Target, F0F1 ATP synthase subunit epsilon from Lentisphaerota (the sequence may be one domain of it): MTFPFRILTPGGTIVGGDVTHVQVRTQVGSLGVMARHAPMVAACPAGLVRIQQEGGWVAFKTDDAVLTTDGTQATLLTAHAQYAGSHDGITP
Starting binder, a nanobody (VHH) of 118 residues: QVQLQESGGGLVQAGGSLRLSCAASGSTISNYIAGWYRQAPGKEREFVAAITAEGRTVYADSVKGRFTISRDNAKNTVYLQMNSLKPEDTAVYYCAVTRPFIDPRFYWGQGTQVTVSS

Structure prediction before any mutation:
Amino acid sequence: MTFPFRILTPGGTIVGGDVTHVQVRTQVGSLGVMARHAPMVAACPAGLVRIQQEGGWVAFKTDDAVLTTDGTQATLLTAHAQYAGSHDGITP
Amino acid sequence: QVQLQESGGGLVQAGGSLRLSCAASGSTISNYIAGWYRQAPGKEREFVAAITAEGRTVYADSVKGRFTISRDNAKNTVYLQMNSLKPEDTAVYYCAVTRPFIDPRFYWGQGTQVTVSS
Repeated sequence: MTFPFRILTPGGTIVGGDVTHVQVRTQVGSLGVMARHAPMVAACPAGLVRIQQEGGWVAFKTDDAVLTTDGTQATLLTAHAQYAGSHDGITP
Repeated sequence: QVQLQESGGGLVQAGGSLRLSCAASGSTISNYIAGWYRQAPGKEREFVAAITAEGRTVYADSVKGRFTISRDNAKNTVYLQMNSLKPEDTAVYYCAVTRPFIDPRFYWGQGTQVTVSS
């Protein structure tokens, strides 16, 4: 199942589209977000955010971020984000 | 559209306290996620704290236990109480609000300078 995900920066949306999975590191450990995840907010220290789309996994390097979901979509709020390539075969 | 104005910055000695305010106009922000970011000279803008409409809070590790974000919806205002200030807290502090699932854009203030002397 897919759900809308975006990375939102002061300059606008870096990534917008449907994804199947978002993997982040939070202050308390790794977190995976999938469709219909319970509403939540989490602080994510600077690092990699991995998203799974129909073509596989891709990664973004972000500054400190806040991940939020309302159960139907998710947004990662950060000051900077940069595409960091594909991670097929190395990550979930 | 939302306009934000920060206030409460200034010069303070290490160990001191400041309370920043972020007054919103143009729209009520009670259902927005509100937050504070900061940028020191020569450094990237970094996350400080955020508060949801429901009152859940998150903090950067560097400020946990020292800073408290709060909101007063009757005054359409967000606050950052900064205690035990250190010289490394010196930065321009920016208030930001967003409703990322309804209107996915950031609204930013112009910033307020906080300077912590040793």

Subunit epsilon is part of the central stalk of ATP synthase. Both the structures and the binding outcomes below were worked out by computer from predicted complexes, and none of it has been measured. Residue numbers simply count along each chain.

The target site is mostly strand surface, with loops around it. The strands supply greasy side chains (L8, V41, V66, L77), small alanines (A42, A43, A74) and a good many threonines (T9, T68, T69, T78). The loops add P10, G11, G12 and T13 on one stretch, plus the polar or acidic Q27, D63, D64, D70 and Q73. So a binder meets shallow hydrophobic patches edged with polar groups and exposed backbone.

In the starting model, the nanobody's CDR3 did much of the work. Its F101 lay against the target's T68, T69, D70, Q73 and A74, while its F106 covered L8, T9, P10 and L77. Binder residue P100 made a backbone H-bond to R6 and touched T75, T98 met L77, and P104 sat on R6. Elsewhere on the binder, I33 in CDR1 touched T68, T52 and R56 in CDR2 touched V41, and V58 touched A42 and A43. The framework residue F47 packed against A43, D64 and V66, and D61 formed an H-bond with Q27. One awkward spot was the binder's E44, which sat near the target's D63, a residue of the same charge.

The first design carried two CDR3 mutations, F101→V and F106→I. Between them, the two phenylalanines covered the T68–A74 region and the L8–P10 stretch with L77. The double mutant was a poorer predicted binder than the starting design, so the start remained the baseline. The model did not settle on a trustworthy arrangement, so there are no new contacts to read. Both mutations swapped a flat aromatic ring for a smaller aliphatic group, and lost contact area is a plausible reason, but the pair can't tell us which position mattered more.

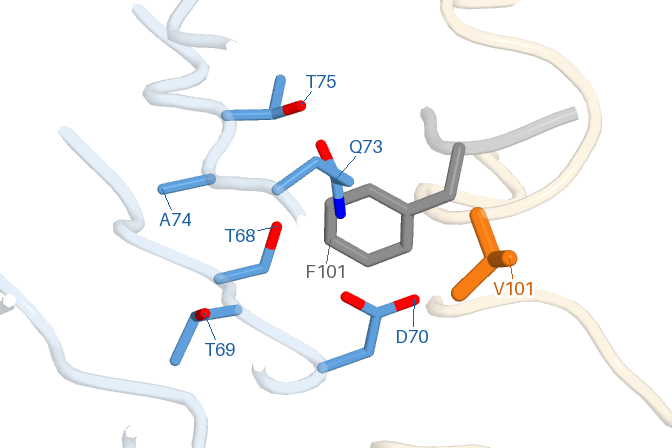
Close-up of F101→V, with the old side chain in gray, the new one in orange and target residues T68, T69, D70, Q73, A74 and T75 in blue. These views use one predicted model apiece and draw its polar contacts as dashes; the text goes by what most predictions agree on, which may be fewer bonds.

F106→V was then tried alone on the same baseline, where F106 packed on the target's L8, T9, P10 and L77. This design was predicted to bind more weakly, and the baseline stayed put. Again the modelled complex was too uncertain to give a contact list. Valine is hydrophobic but much smaller than phenylalanine, so it probably could not cover the same patch.

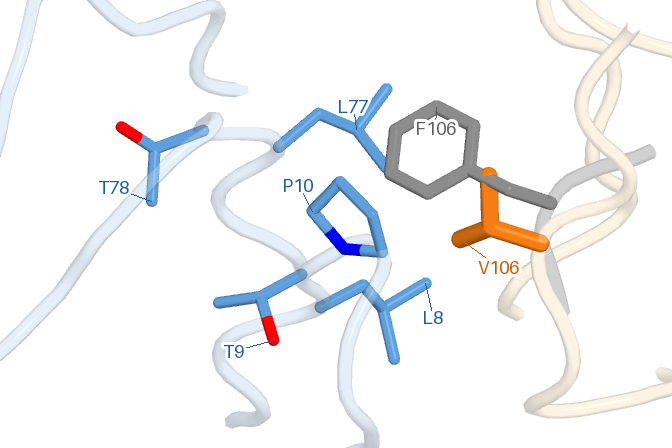
Close-up of F106→V, with target residues L8, T9, P10, L77 and T78.

A50→R changed a CDR2 residue whose small side chain only just reached the target's V66. The arginine version was a poorer predicted binder, and the baseline was kept. No reliable placement came out for R50. A likely explanation is that a long, positively charged side chain is hard to accommodate where a methyl group had faced a hydrophobic valine.

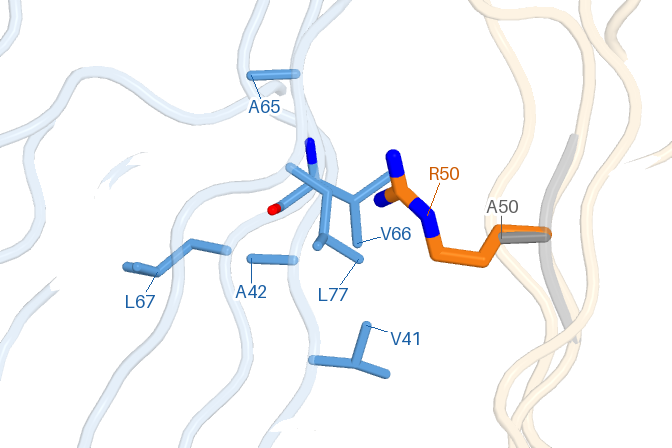
Close-up of A50→R, the variant laid onto the earlier design's pose, with target residues V41, A42, A65, V66, L67 and L77.

P104→L replaced a CDR3 proline that rested on the target's R6. The result was a far better predicted binder, and L104 became part of the new baseline. The packing on R6 was gone, but the backbone at L104 now formed H-bonds with T13, including one to T13's own backbone. Nearby, the binder's D103 gained a backbone H-bond to R6, the side chain of R105 formed an H-bond to the backbone of P10, and I33 moved its contact from T68 to L77. Proline lacks the backbone N–H that leucine has, and its ring restricts the chain, so removing it may have let this stretch of CDR3 pair with the target's loop. The gain seems to come from the backbone more than from the leucine side chain, which shows no listed contact of its own.

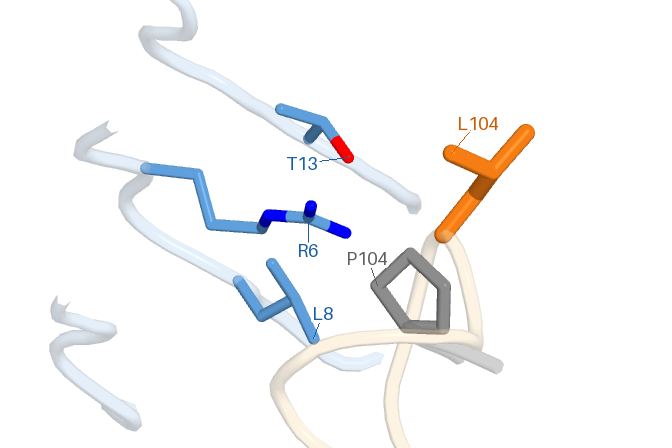
Close-up of P104→L, with target residues R6, L8 and T13.

Back at position 106, F106→N was tested on the L104 baseline. There F106 packed on L8, T9, P10 and T78 of the target, and its backbone was H-bonded to the backbone of T9. The asparagine design was predicted to bind far more weakly, so F106 stayed. The model gave no dependable pose for N106. Asparagine is small and polar, which makes it a poor stand-in for a ring over a largely hydrophobic patch.

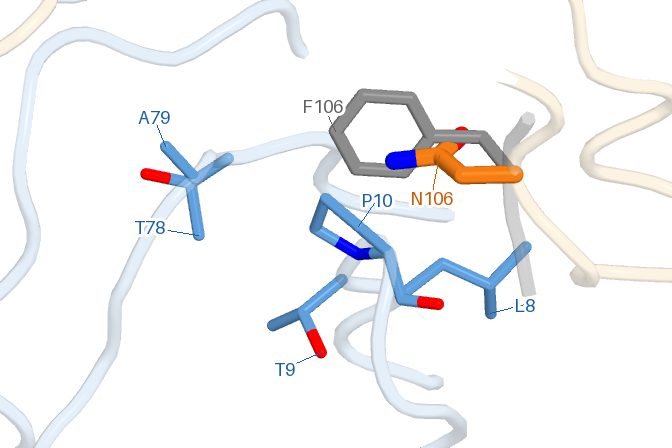
Close-up of F106→N, the variant laid onto the earlier design's pose, with target residues L8, T9, P10, T78 and A79.

F106→K put a long, charged side chain in the same place, replacing the same contacts with L8, T9, P10 and T78 and the same backbone pairing with T9. It too was a far poorer predicted binder, and the baseline did not move. The predicted complex was once more unreliable. Lysine has length, but its charge would have to be buried or turned away from the greasy surface, which probably costs more than its chain can repay.

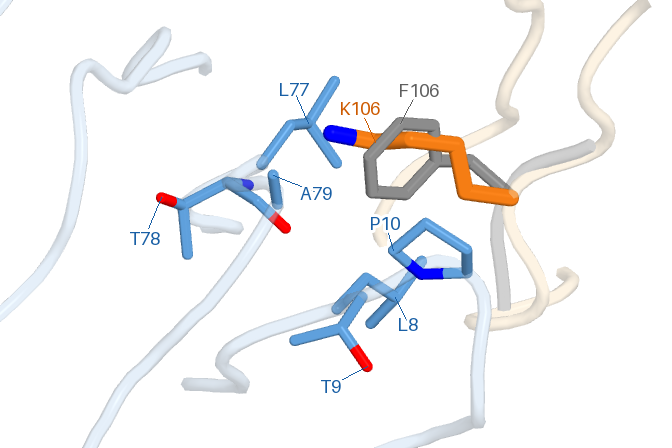
Close-up of F106→K, the variant laid onto the earlier design's pose, with target residues L8, T9, P10, L77, T78 and A79.

F101→Y kept the ring and added a hydroxyl. The phenylalanine had packed on the target's T68, T69, D70, Q73 and A74 without any side-chain H-bond. The tyrosine design was a better predicted binder, and Y101 joined the baseline. Y101 held all of those contacts, added T75, and its side chain now formed H-bonds to the backbone of T68, T69 and D70 and to the side chain of T68. The likely reason is simple: the hydroxyl gave the ring a polar partner in a region rich in threonines and exposed backbone.

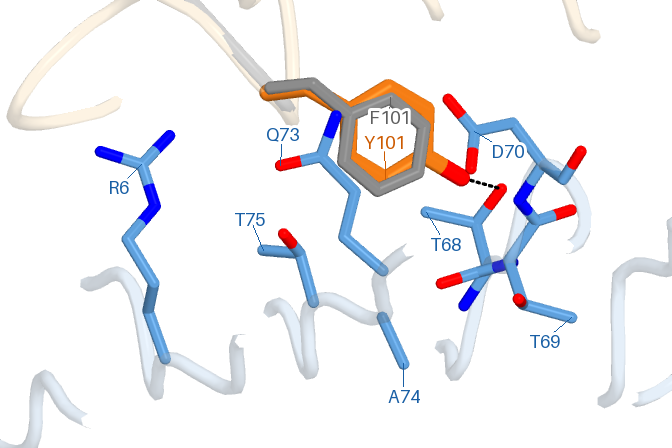
Close-up of F101→Y, with target residues R6, T68, T69, D70, Q73, A74 and T75.

The next design paired R105→Y with F106→Y. On the baseline, R105 packed on the target's P10 and its side chain was H-bonded to P10's backbone, while F106 covered L8, T9, P10, L77 and T78 and kept its backbone pairing with T9. Together the two mutations gave a better predicted binder, and both were carried forward. Y105 now packed on G11 and G12, having given up the contacts with P10. Y106 held on to L8, T9, L77, T78 and the T9 backbone pairing, but not P10, and the binder's V58 lost its touch on V41. An aromatic ring can lie flat on glycines, which have no side chains in the way, so Y105 may have helped; still, the two changes were never separated, and neither can claim the gain.

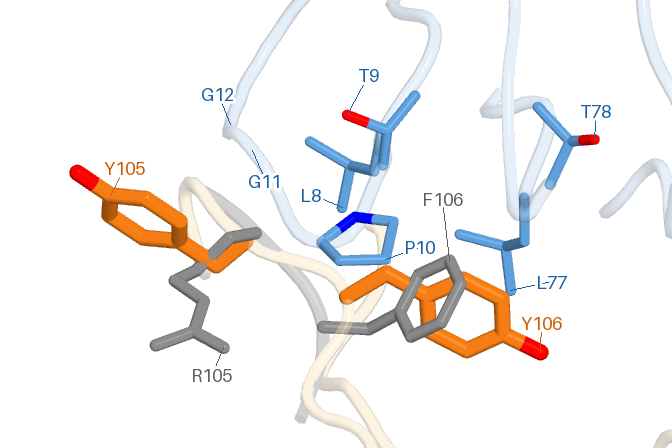
Close-up of F106→Y and R105→Y, with target residues L8, T9, P10, G11, G12, L77 and T78.

Y101→D removed the tyrosine that packed along T68–A74 and T75 and held the H-bonds to T68, T69 and D70. This design was a far poorer predicted binder, and Y101 was retained. D101 touched only Q73. The binder's Y37 picked up a side-chain H-bond to the backbone of L77, and V58 regained V41, but neither made up the difference. Aspartate has no ring to spread over the surface, and its negative charge is a poor match for a site that includes the target's D70.

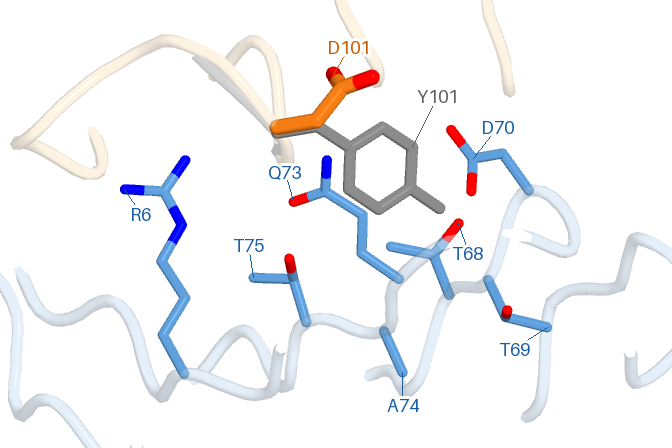
Close-up of Y101→D, with target residues R6, T68, T69, D70, Q73, A74 and T75.

Y106→L replaced the tyrosine on L8, T9, L77 and T78 with an aliphatic side chain. The leucine design was predicted to bind more weakly, and the baseline kept Y106. L106 preserved the backbone pairing with T9 and still packed on T9, L77 and T78, but the contact with L8 was missing, even though Y37 gained a side-chain H-bond to the backbone of L77. Greasiness alone was apparently not enough here; the breadth of an aromatic ring seems to count.

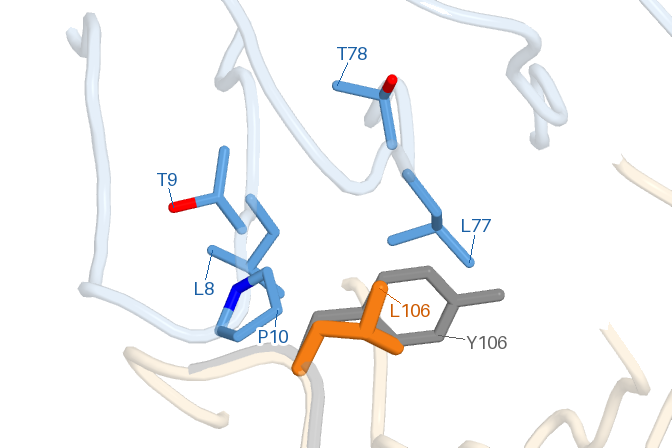
Close-up of Y106→L, with target residues L8, T9, P10, L77 and T78.

Y59→N changed a CDR2 residue whose only listed contact was a backbone H-bond to the target's Q27. The outcome was about level with the baseline, which was left as it was. N59 made the same backbone H-bond, and the one listed loss was V58's contact with A42. Since the interaction at 59 runs through the backbone, the side chain presumably has little say.

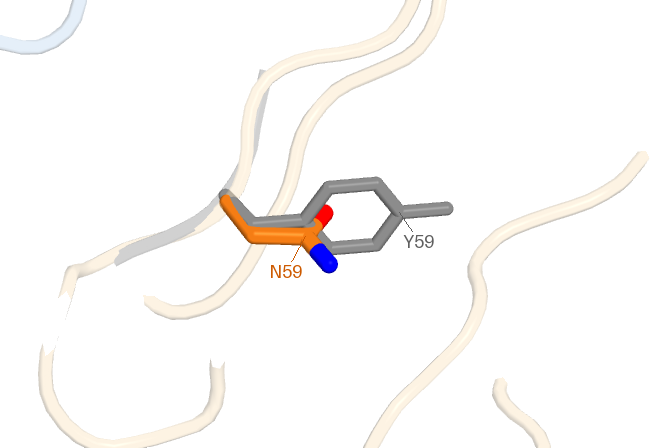
Close-up of Y59→N, where no target residue is close enough to be drawn.

Y59→H tested the same position with a different ring, starting from the same backbone H-bond to Q27. Predicted binding was essentially unchanged, and Y59 remained in the baseline. H59 kept the H-bond to Q27, and V58 again lost A42. This fits the same reading: the side chain at 59 matters little to the interface.

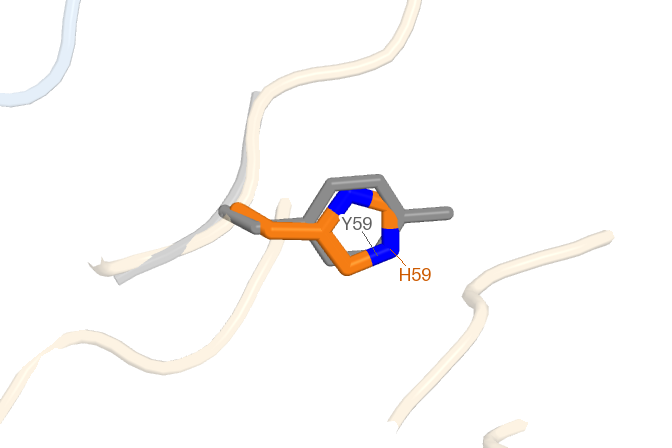
Close-up of Y59→H, where no target residue is close enough to be drawn.

T98→F enlarged a CDR3 residue that packed on the target's L8 and L77. The phenylalanine design was a far poorer predicted binder, so T98 stayed. No convincing pose emerged. Although the neighbors are hydrophobic, the most likely problem is size, with a full ring forced into a space that suited threonine.

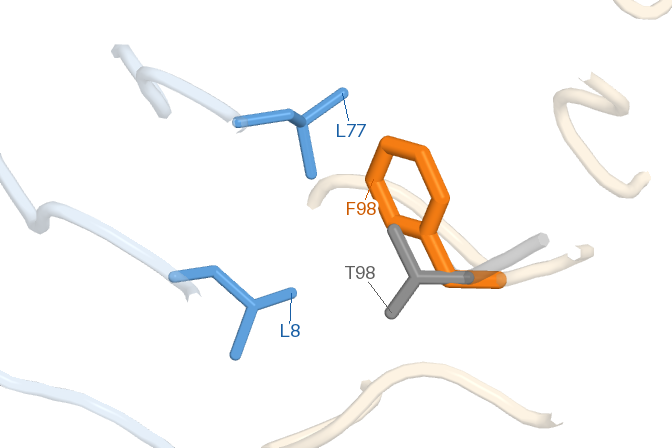
Close-up of T98→F, with target residues L8 and L77.

Another double design joined R56→M in CDR2 to P100→F in CDR3. R56 only grazed P39, M40 and V41, whereas P100 packed on T75 and made backbone H-bonds to R6 and T75. The pair was predicted to bind far more weakly, and neither mutation was kept. The model lost confidence in the whole arrangement. P100 had more contacts to lose, so a disturbed backbone there is one possible cause, but the design doesn't isolate it.

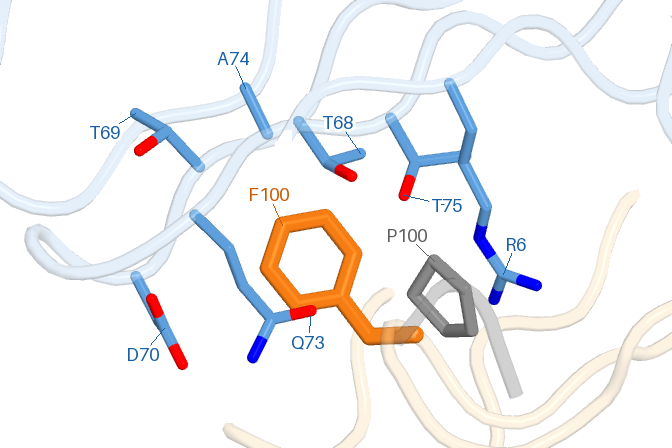
Close-up of P100→F, with target residues R6, T68, T69, D70, Q73, A74 and T75.

Y106→R returned to the residue packing on L8, T9, L77 and T78 and paired through its backbone with T9. Arginine there made a far poorer predicted binder, and the baseline held. Its pose could not be trusted either. As with lysine, a positive charge over a mainly hydrophobic patch is the probable trouble.

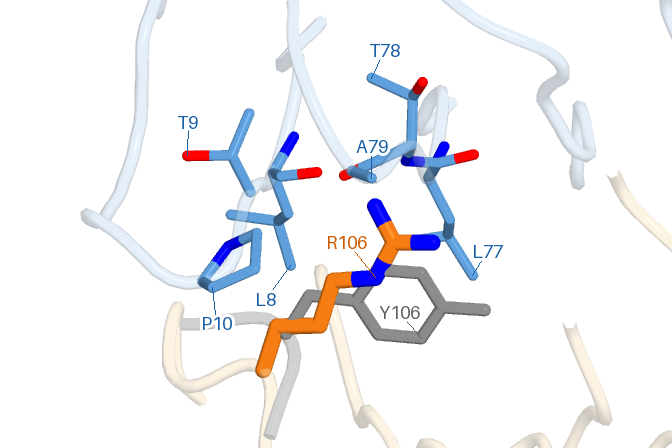
Close-up of Y106→R, the variant laid onto the earlier design's pose, with target residues L8, T9, P10, L77, T78 and A79.

P100→W and Y105→W were made together. P100 contributed the packing on T75 and the backbone H-bonds to R6 and T75, and Y105 packed on G11 and G12. The double mutant was a far poorer predicted binder, and both original residues stayed. With no settled pose, the contacts don't explain which tryptophan did the harm. Two bulky rings may simply have been too much for this loop.

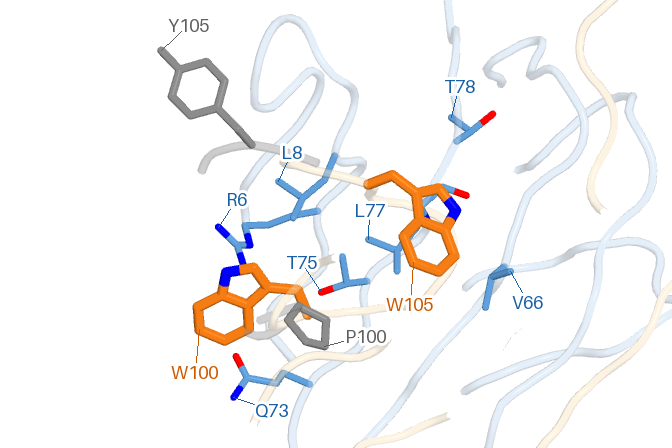
Close-up of P100→W and Y105→W, the variant laid onto the earlier design's pose, with target residues R6, L8, V66, Q73, T75, L77 and T78.

Y106→V put valine at 106 once more, this time against the tyrosine that packed on L8, T9, L77 and T78 and paired with T9. It was predicted to bind far more weakly, and Y106 was kept. V106 touched only L8, and the backbone pairing with T9 had disappeared; a new side-chain H-bond from the binder's R56 to the backbone of P39 did not compensate. The small side chain probably left too much of the patch uncovered.

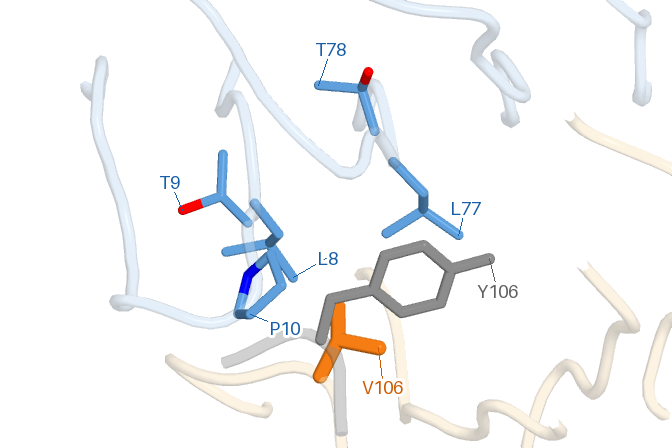
Close-up of Y106→V, with target residues L8, T9, P10, L77 and T78.

That leaves the baseline with Y101, L104, Y105 and Y106 as the overall best, a far better predicted binder than the starting nanobody: QVQLQESGGGLVQAGGSLRLSCAASGSTISNYIAGWYRQAPGKEREFVAAITAEGRTVYADSVKGRFTISRDNAKNTVYLQMNSLKPEDTAVYYCAVTRPYIDLYYYWGQGTQVTVSS

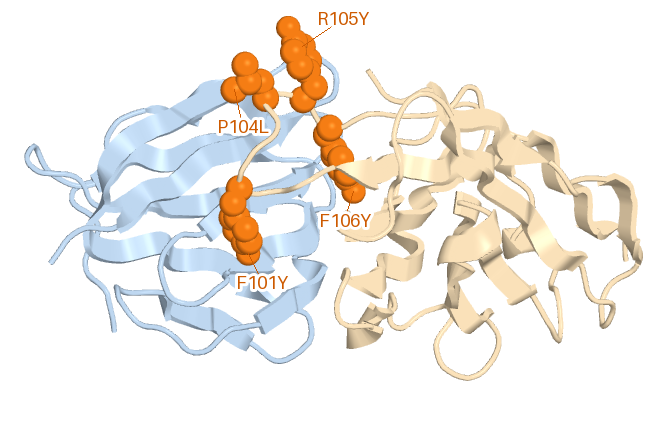
The whole final complex, with the target in pale blue, the binder in pale orange and the side chains that differ from the start shown as orange spheres.

What do the predictions favor against this target? Above all, a CDR3 that combines broad aromatic side chains with backbone H-bonds. Position 106 wants an aromatic ring over L8, T9, L77 and T78. Valine, leucine, asparagine, lysine and arginine all came out worse there, and isoleucine did too, though only alongside a second mutation. Whether tyrosine beats phenylalanine at 106 is open, because that swap came with R105→Y.

Position 101 wants a ring with a hydroxyl, able to cover T68–T75 and H-bond to the backbone there. Tyrosine improved on phenylalanine, and aspartate was much worse. At 104, leucine was strongly favored over proline, apparently because it let the backbone pair with T13; other residues there are untested. Tyrosine at 105 suits G11 and G12, with the same caveat about its partner mutation.

Some positions call for restraint. Keep 98 modest in size, as threonine is, and keep 50 small and uncharged. P100 is best left alone, given its backbone H-bonds to R6 and T75, although both designs that changed it carried another mutation. Position 59 tolerated asparagine and histidine, so it is a reasonable place to adjust other properties. The binder's F47, on A43, D64 and V66, and D61, H-bonded to Q27, were never varied and look worth keeping. E44 still sits near the like-charged D63, and a neutral or positive residue there would be a sensible, untested idea.

The things to avoid are charge over the L8/L77 patch, small side chains where a ring is doing the covering, and extra bulk where the fit is already close.